Our target was glucosamine kinase from an unclassified Brenneria, or possibly one domain of it. The site was a patch of helices and loops, and the binder was a nanobody.

The target: MKCVLKDMPIDADQPFDEARESGLCQQLWPGQSRFMIVTGGFTRVLYWHDGKLACRGGECFPIGNPASLSRLGLWAIQEMLQAVENIMPLSPLSESLFAHFNNSIEQVIDWSKQARPEDYTRQAKRLLARPYDVLSMQLLRRCAGELNELLSHPPVSRPDTVWLSGELAAACFPYLDPGGRAP

The starting nanobody: QVQLVESGGGLVQAGGSLRLSCAASGRTFSLLSMGWFRQAPGKERDIVAAINAEDGYTYYADSVKGRFTISRDNAKNTVYLQMNSLKPEDTAVYYCNAPPVSTSISLLPYSWGQGTQVTVSS

Structure prediction before any mutation:
Amino acid sequence: MKCVLKDMPIDADQPFDEARESGLCQQLWPGQSRFMIVTGGFTRVLYWHDGKLACRGGECFPIGNPASLSRLGLWAIQEMLQAVENIMPLSPLSESLFAHFNNSIEQVIDWSKQARPEDYTRQAKRLLARPYDVLSMQLLRRCAGELNELLSHPPVSRPDTVWLSGELAAACFPYLDPGGRAP
Amino acid sequence: QVQLVESGGGLVQAGGSLRLSCAASGRTFSLLSMGWFRQAPGKERDIVAAINAEDGYTYYADSVKGRFTISRDNAKNTVYLQMNSLKPEDTAVYYCNAPPVSTSISLLPYSWGQGTQVTVSS
């Protein structure tokens, strides 16, 4: 199965909306099939087929929602906090994240008690602005691993191509299985 | 659309130097974070050096620290990799890559180019 990056008008920073997203698919691809992973704050696997849209993923952060900006942001905060607590050198990304909380562990903890998936997505966007930071590369490889897992469960029809969309998919693409794997 | 073209590879004796170039087309070059990767036969593609657009931070793999230098010339839309004190284990195809920032320039089909061959003889 071949992975292709596509710019699609589905906003994965919002939760799945079946009526809206089905309507978009009908407008864009009438009478066609599309296998898609739309990455963002609520990453989801979509299969448009026979005028119907099937969806999985994008729910139950932090336990679920694999390959998402919300999960990536959670990981970034966790790694930054561990480095601070262990008195380790901080990467430029980690310094920027900690400075956002006034260099205070207590403020990170207090913030986390009320933090929503969107709050973690905002932190992940800071990571994407520094894609070659040591921490960024570590976590984008981990995220690509989750994308590879999602890709291992195709529809029964076994489509030839999967469309990947969103800045997270694009940032992970170099780390997908060998050479940005294309079938 | 932004396209990246690698050049400057060749055959060189151990201890020698090469300078690789990665030329970008398009008006948004100064917004691109750029990385050099390499792939030797039978091995995975690994990052070698990179420069982040956001803050100018440079990254080097441990195997090349002190020998390789990444630099950027925005007037020429080019990122360079100066490779000094080359060793036979530096032999690989070298690729440049610009992963997306939060802009529309990054949503085109994203694939590795042909790269530029560097061969270091002992």

Every structure and outcome here was computed, and none was tested at the bench. Residues are numbered sequentially along each chain, without an antibody numbering scheme.

The site included the target's R130–D133 loop, the helical V134 and M137, and a stretch from E167 to Y175. Each variant was built on and compared with the reference, the best design so far, beginning with the starting nanobody.

## Variant 1

Were the binder to take on Y57→L and A98→K, the predicted result would be weaker binding. In CDR2, Y57 had rested against the target's P92, while A98 in CDR3 had only grazed target Y132. The variant could not be placed reliably, so we could blame neither change individually.

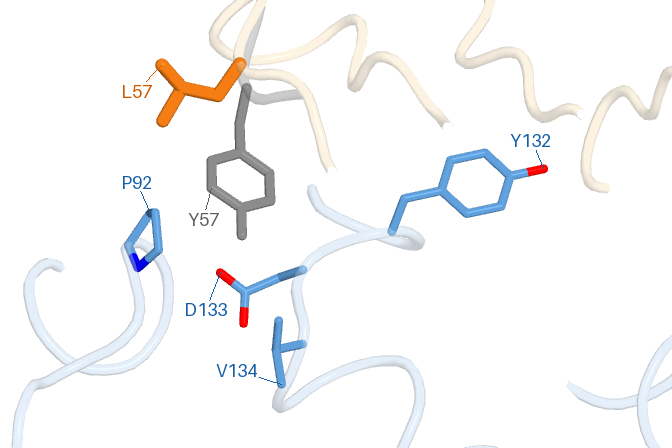
Y57→L, with the old side chain gray, the new one orange, and target P92, Y132, D133 and V134 blue. The close-ups each come from a single predicted structure, whose polar contacts are dashed; the text goes by what most predictions agree on, which may be fewer bonds.

## Variant 2

N52→L in CDR2: a large predicted impairment. The asparagine had lain against target R130 and Y132 and hydrogen-bonded to the backbone of Y132. Leucine is similar in size, but its side chain cannot make that bond, which may be why no convincing complex emerged.

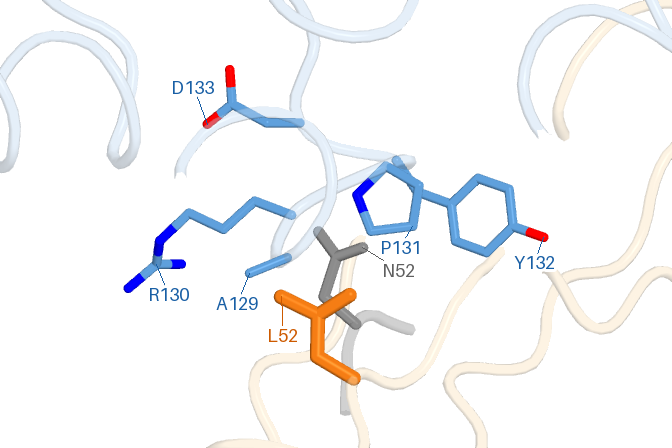
N52→L beside target A129 through D133.

## Variant 3

On this prediction, M34→L with Y59→I would make binding weaker. M34 had hardly reached target Y132, whereas Y59 had covered the target's V134 and M137. Isoleucine might cover that hydrophobic pair less well, but two changes and an uncertain placement left the cause open.

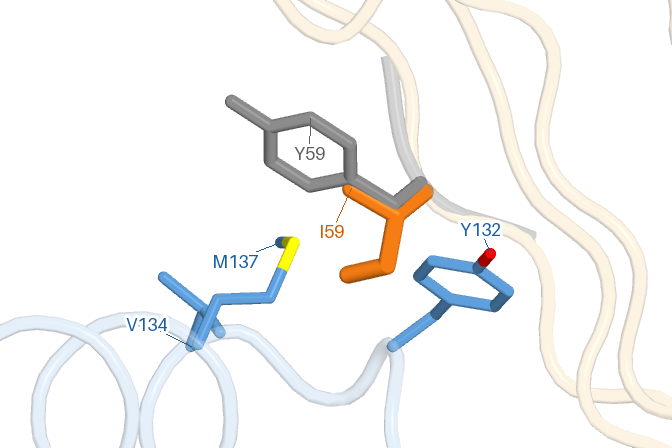
Y59→I with target Y132, V134 and M137.

## Variant 4

With Y57→L and Y110→V, the expected result would be essentially unchanged binding. Leucine kept the contact with target P92. Valine gave up the tyrosine's contacts with target L5, F173 and P174, while the binder's L107 settled against target E167, perhaps compensating. We kept the reference.

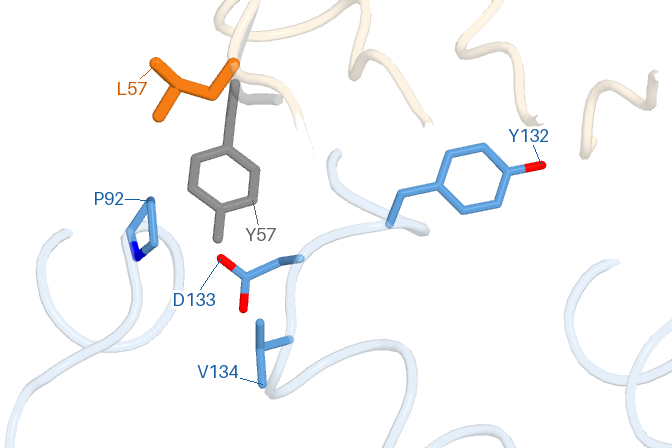
Y57→L near target P92, Y132, D133 and V134.

## Variant 5

D55→N with Y110→D: a severe computed impairment, with no dependable binding arrangement. The first change removed the charge that had formed a salt bridge with target R130. The second put a carboxylate where a ring had met the target's hydrophobic L5, F173 and P174. Either could have been costly.

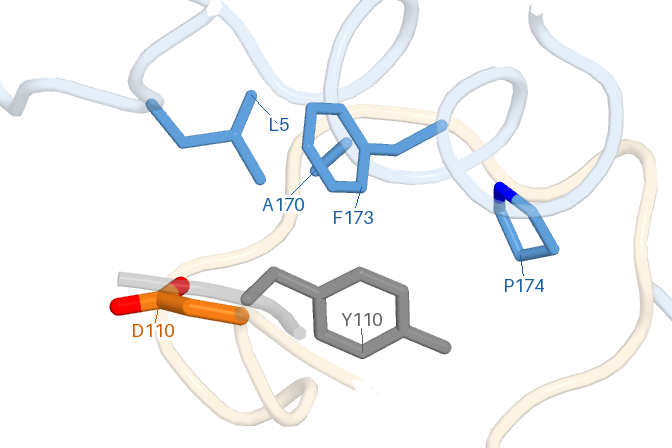
Y110→D, with the variant laid onto the reference's pose, near target L5, A170, F173 and P174.

## Variant 6

As modelled, A50→V with Y57→L would make binding much weaker. A50 had sat against target Y132 and Y57 against target P92, and now the binder's position was unclear. Since leucine at 57 had been tolerated in variant 4, suspicion fell on the branched valine crowding Y132, although it was not tested alone.

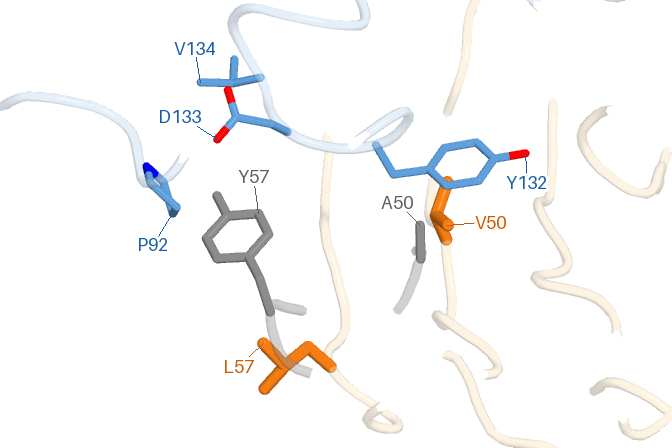
A50→V and Y57→L with target P92, Y132, D133 and V134.

## Variant 7

Were the binder to adopt N52→T, we would expect a large loss of binding. No credible complex replaced the one in which asparagine had met target R130 and Y132. Polar threonine did no better than leucine, suggesting that bonding to the target's backbone depended on the amide's reach and geometry.

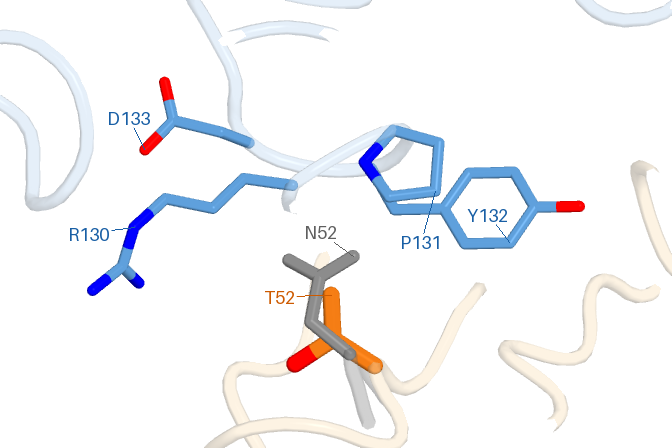
N52→T beside target R130 through D133.

## Variant 8

A98→W in CDR3: predicted impairment, and a large one. Alanine had only brushed target Y132, and the variant had no trustworthy placement. So faint a contact explained little, though the bulky indole may have crowded the interface or distorted CDR3, as might the earlier lysine.

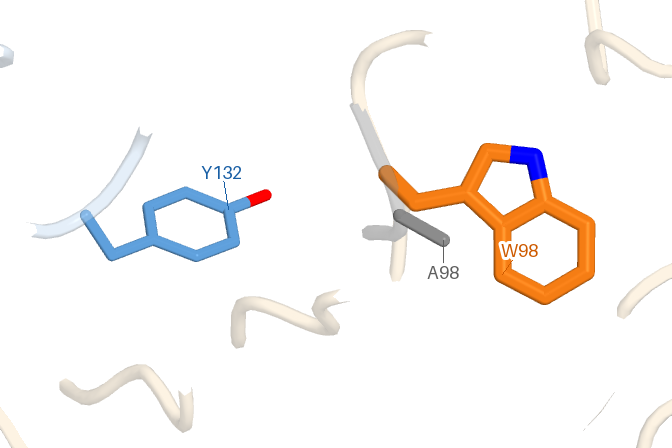
A98→W and target Y132.

## Variant 9

By this calculation, Y59→W with S106→E would weaken binding. Tryptophan lay on target V134 and M137 just as tyrosine had, and binder position 106 made no lasting contact before or after. The contacts did not explain the decline.

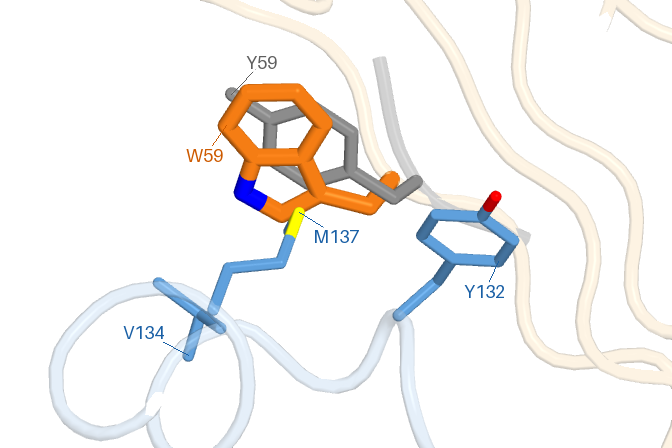
Y59→W with target Y132, V134 and M137.

## Variant 10

If the binder carried Y57→W and Y59→I, the predicted result would be far poorer binding. The tyrosines had met target P92 and the V134–M137 pair, respectively, and their replacements could not be located with confidence. Both variants with isoleucine at 59 had now fared badly, but each carried a second change.

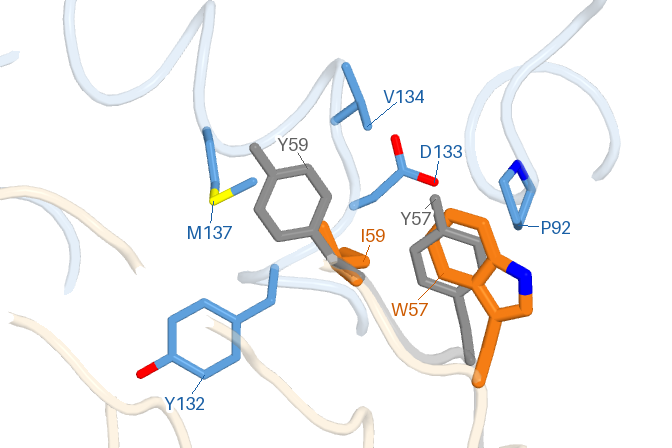
Y57→W and Y59→I near target P92, Y132, V134 and M137.

## Variant 11

A50→G in CDR2: a large predicted improvement. Alanine's methyl had pressed on target Y132, and glycine scarcely reached it. Meanwhile, the backbone of the binder's G35 gained a hydrogen bond to that same tyrosine. Removing the methyl probably let the ring settle within bonding reach, which would also fit the earlier result with valine. This variant became the reference.

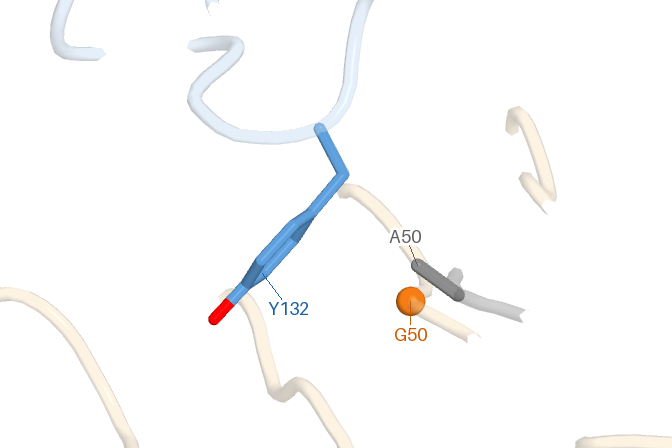
A50→G and target Y132.

## Variant 12

On this prediction, S104→H would leave binding about the same. Neither side chain at this CDR3 position engaged the target consistently. The binder's W112 lost a contact with target R181 at no evident cost, and the reference stayed.

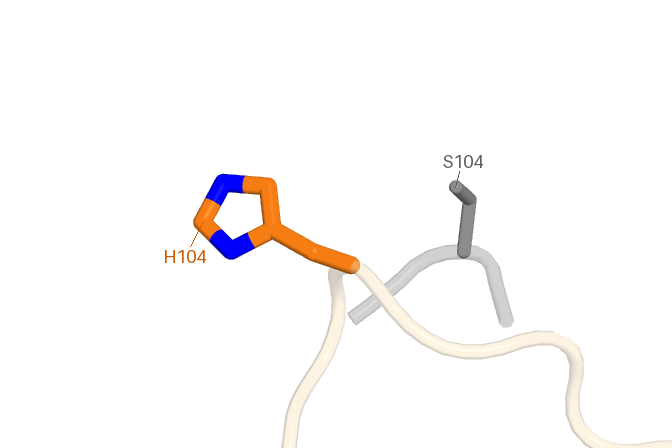
S104→H, with no target residue near enough to draw.

## Variant 13

Were the binder to take on G50→R and D55→S, the modelled result would be a steep loss of binding, with no reliable fit. Arginine presumably overfilled the space glycine had left beside target Y132, and serine could not keep the salt bridge to target R130. We could not separate the two effects.

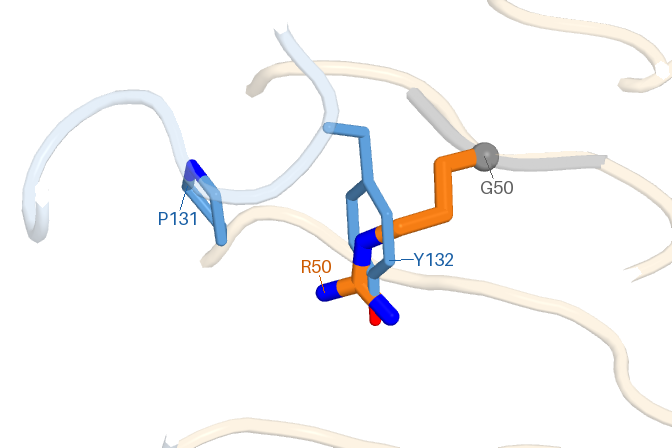
G50→R, with the variant laid onto the reference's pose, beside target P131 and Y132.

## Variant 14

G35→K with L107→A: a major computed impairment, leaving the complex ill defined. G35 had supplied a backbone hydrogen bond to target Y132, while L107 had merely skimmed target D7. A long, charged lysine beside the tyrosine seemed the likelier cause, though it was not isolated.

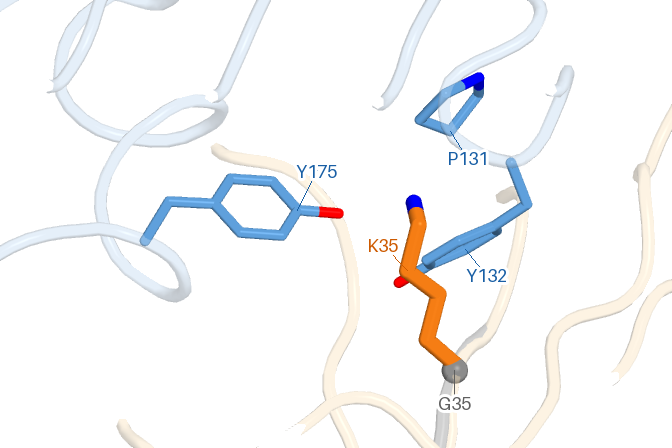
G35→K, with the variant laid onto the reference's pose, near target P131, Y132 and Y175.

## Variant 15

As predicted here, L108→A would make little difference to binding. Leucine had leaned on target D7, while alanine just brushed target L5. The target's R181 lost both its contact with binder W112 and its proximity to the like-charged binder R45, so losses and relief may have cancelled. The change was not kept.

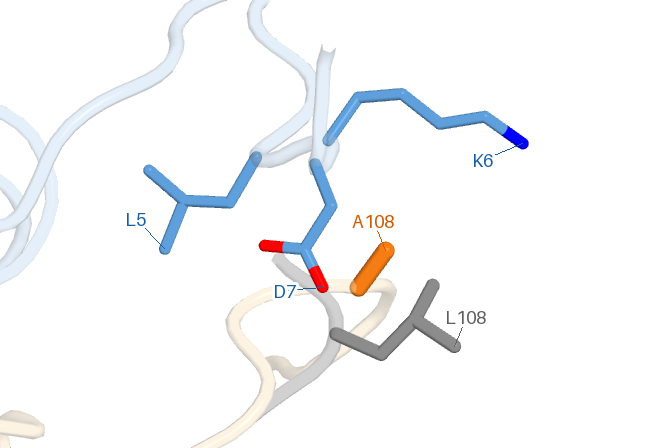
L108→A, with the old binder laid onto the new pose, near target L5, K6 and D7.

## Variant 16

With M34→I and I51→N, the expected result would be improved binding. Both positions only grazed target Y132, before and after, and binder W112 lost its contact with target R181. These contacts did not account for the gain, and neither change could claim it alone. Both joined G50 in the new reference.

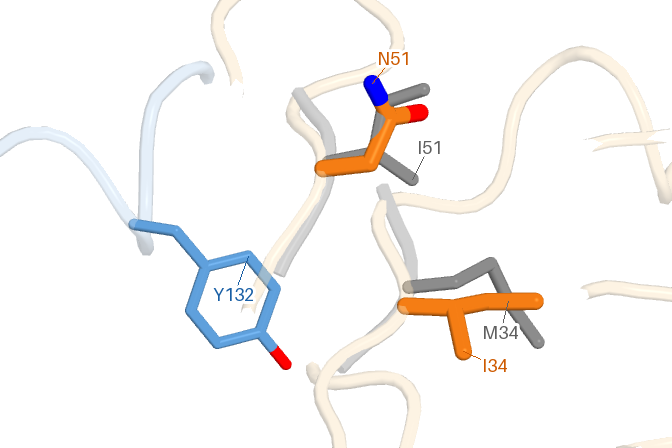
M34→I and I51→N with target Y132.

## Variant 17

I34→V with N97→F: a predicted improvement. Position 34 remained at the fringe of target Y132. Position 97 kept its hydrogen bond to that tyrosine, since the bond came from the binder's backbone, and the new ring reached target A170, F173 and P174. That hydrophobic packing was a plausible source of the gain, though valine may have contributed. Both changes were kept.

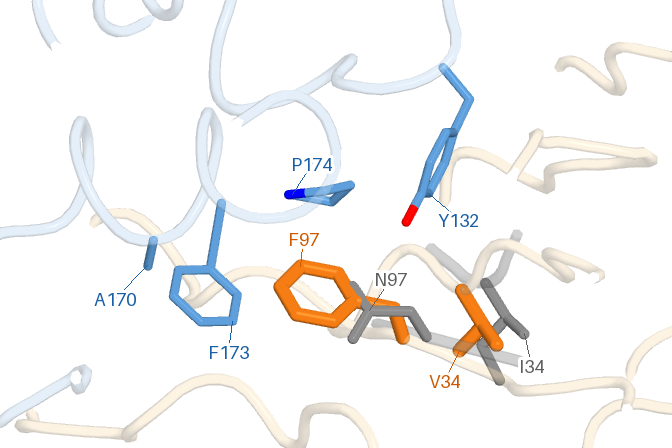
I34→V and N97→F with target Y132, A170, F173 and P174.

## What the target favored

The best design was variant 17, predicted to bind far better than the start. It carried M34→V, A50→G, I51→N and N97→F.

Its sequence: QVQLVESGGGLVQAGGSLRLSCAASGRTFSLLSVGWFRQAPGKERDIVAGNNAEDGYTYYADSVKGRFTISRDNAKNTVYLQMNSLKPEDTAVYYCFAPPVSTSISLLPYSWGQGTQVTVSS

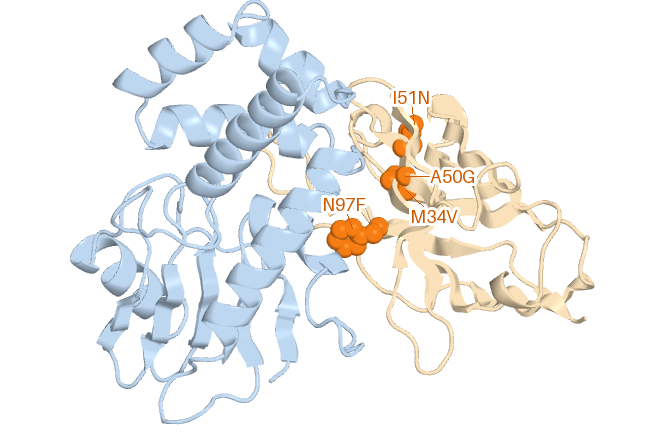
The whole final complex, with the target pale blue, the binder pale orange, and side chains that differ from the start as orange spheres.

Above all, the predictions favored a binder that made room for the target's Y132. Binder S33, F37, I47 and P99 surrounded it, the backbones at 35 and 97 hydrogen-bonded to it, and glycine at 50 left it space. Along the same target loop, they favored asparagine at binder position 52 for its bond to the backbone. The binder's D55 paired with target R130, although it was never changed alone.

On the hydrophobic surfaces, the favored design placed Y59 over target V134 and M137, and F97 and W112 against target F173 and P174. It also carried valine at 34 and asparagine at 51, for no clear structural reason. Binder positions 57, 104, 108 and 110 each tolerated a substitution without benefit.

The predictions argued against replacing N52 and against adding bulk at 98. With the caution that paired changes deserve, they also argued against large side chains at 35 or 50, removing the charge at 55, and exchanging the tyrosine at 59.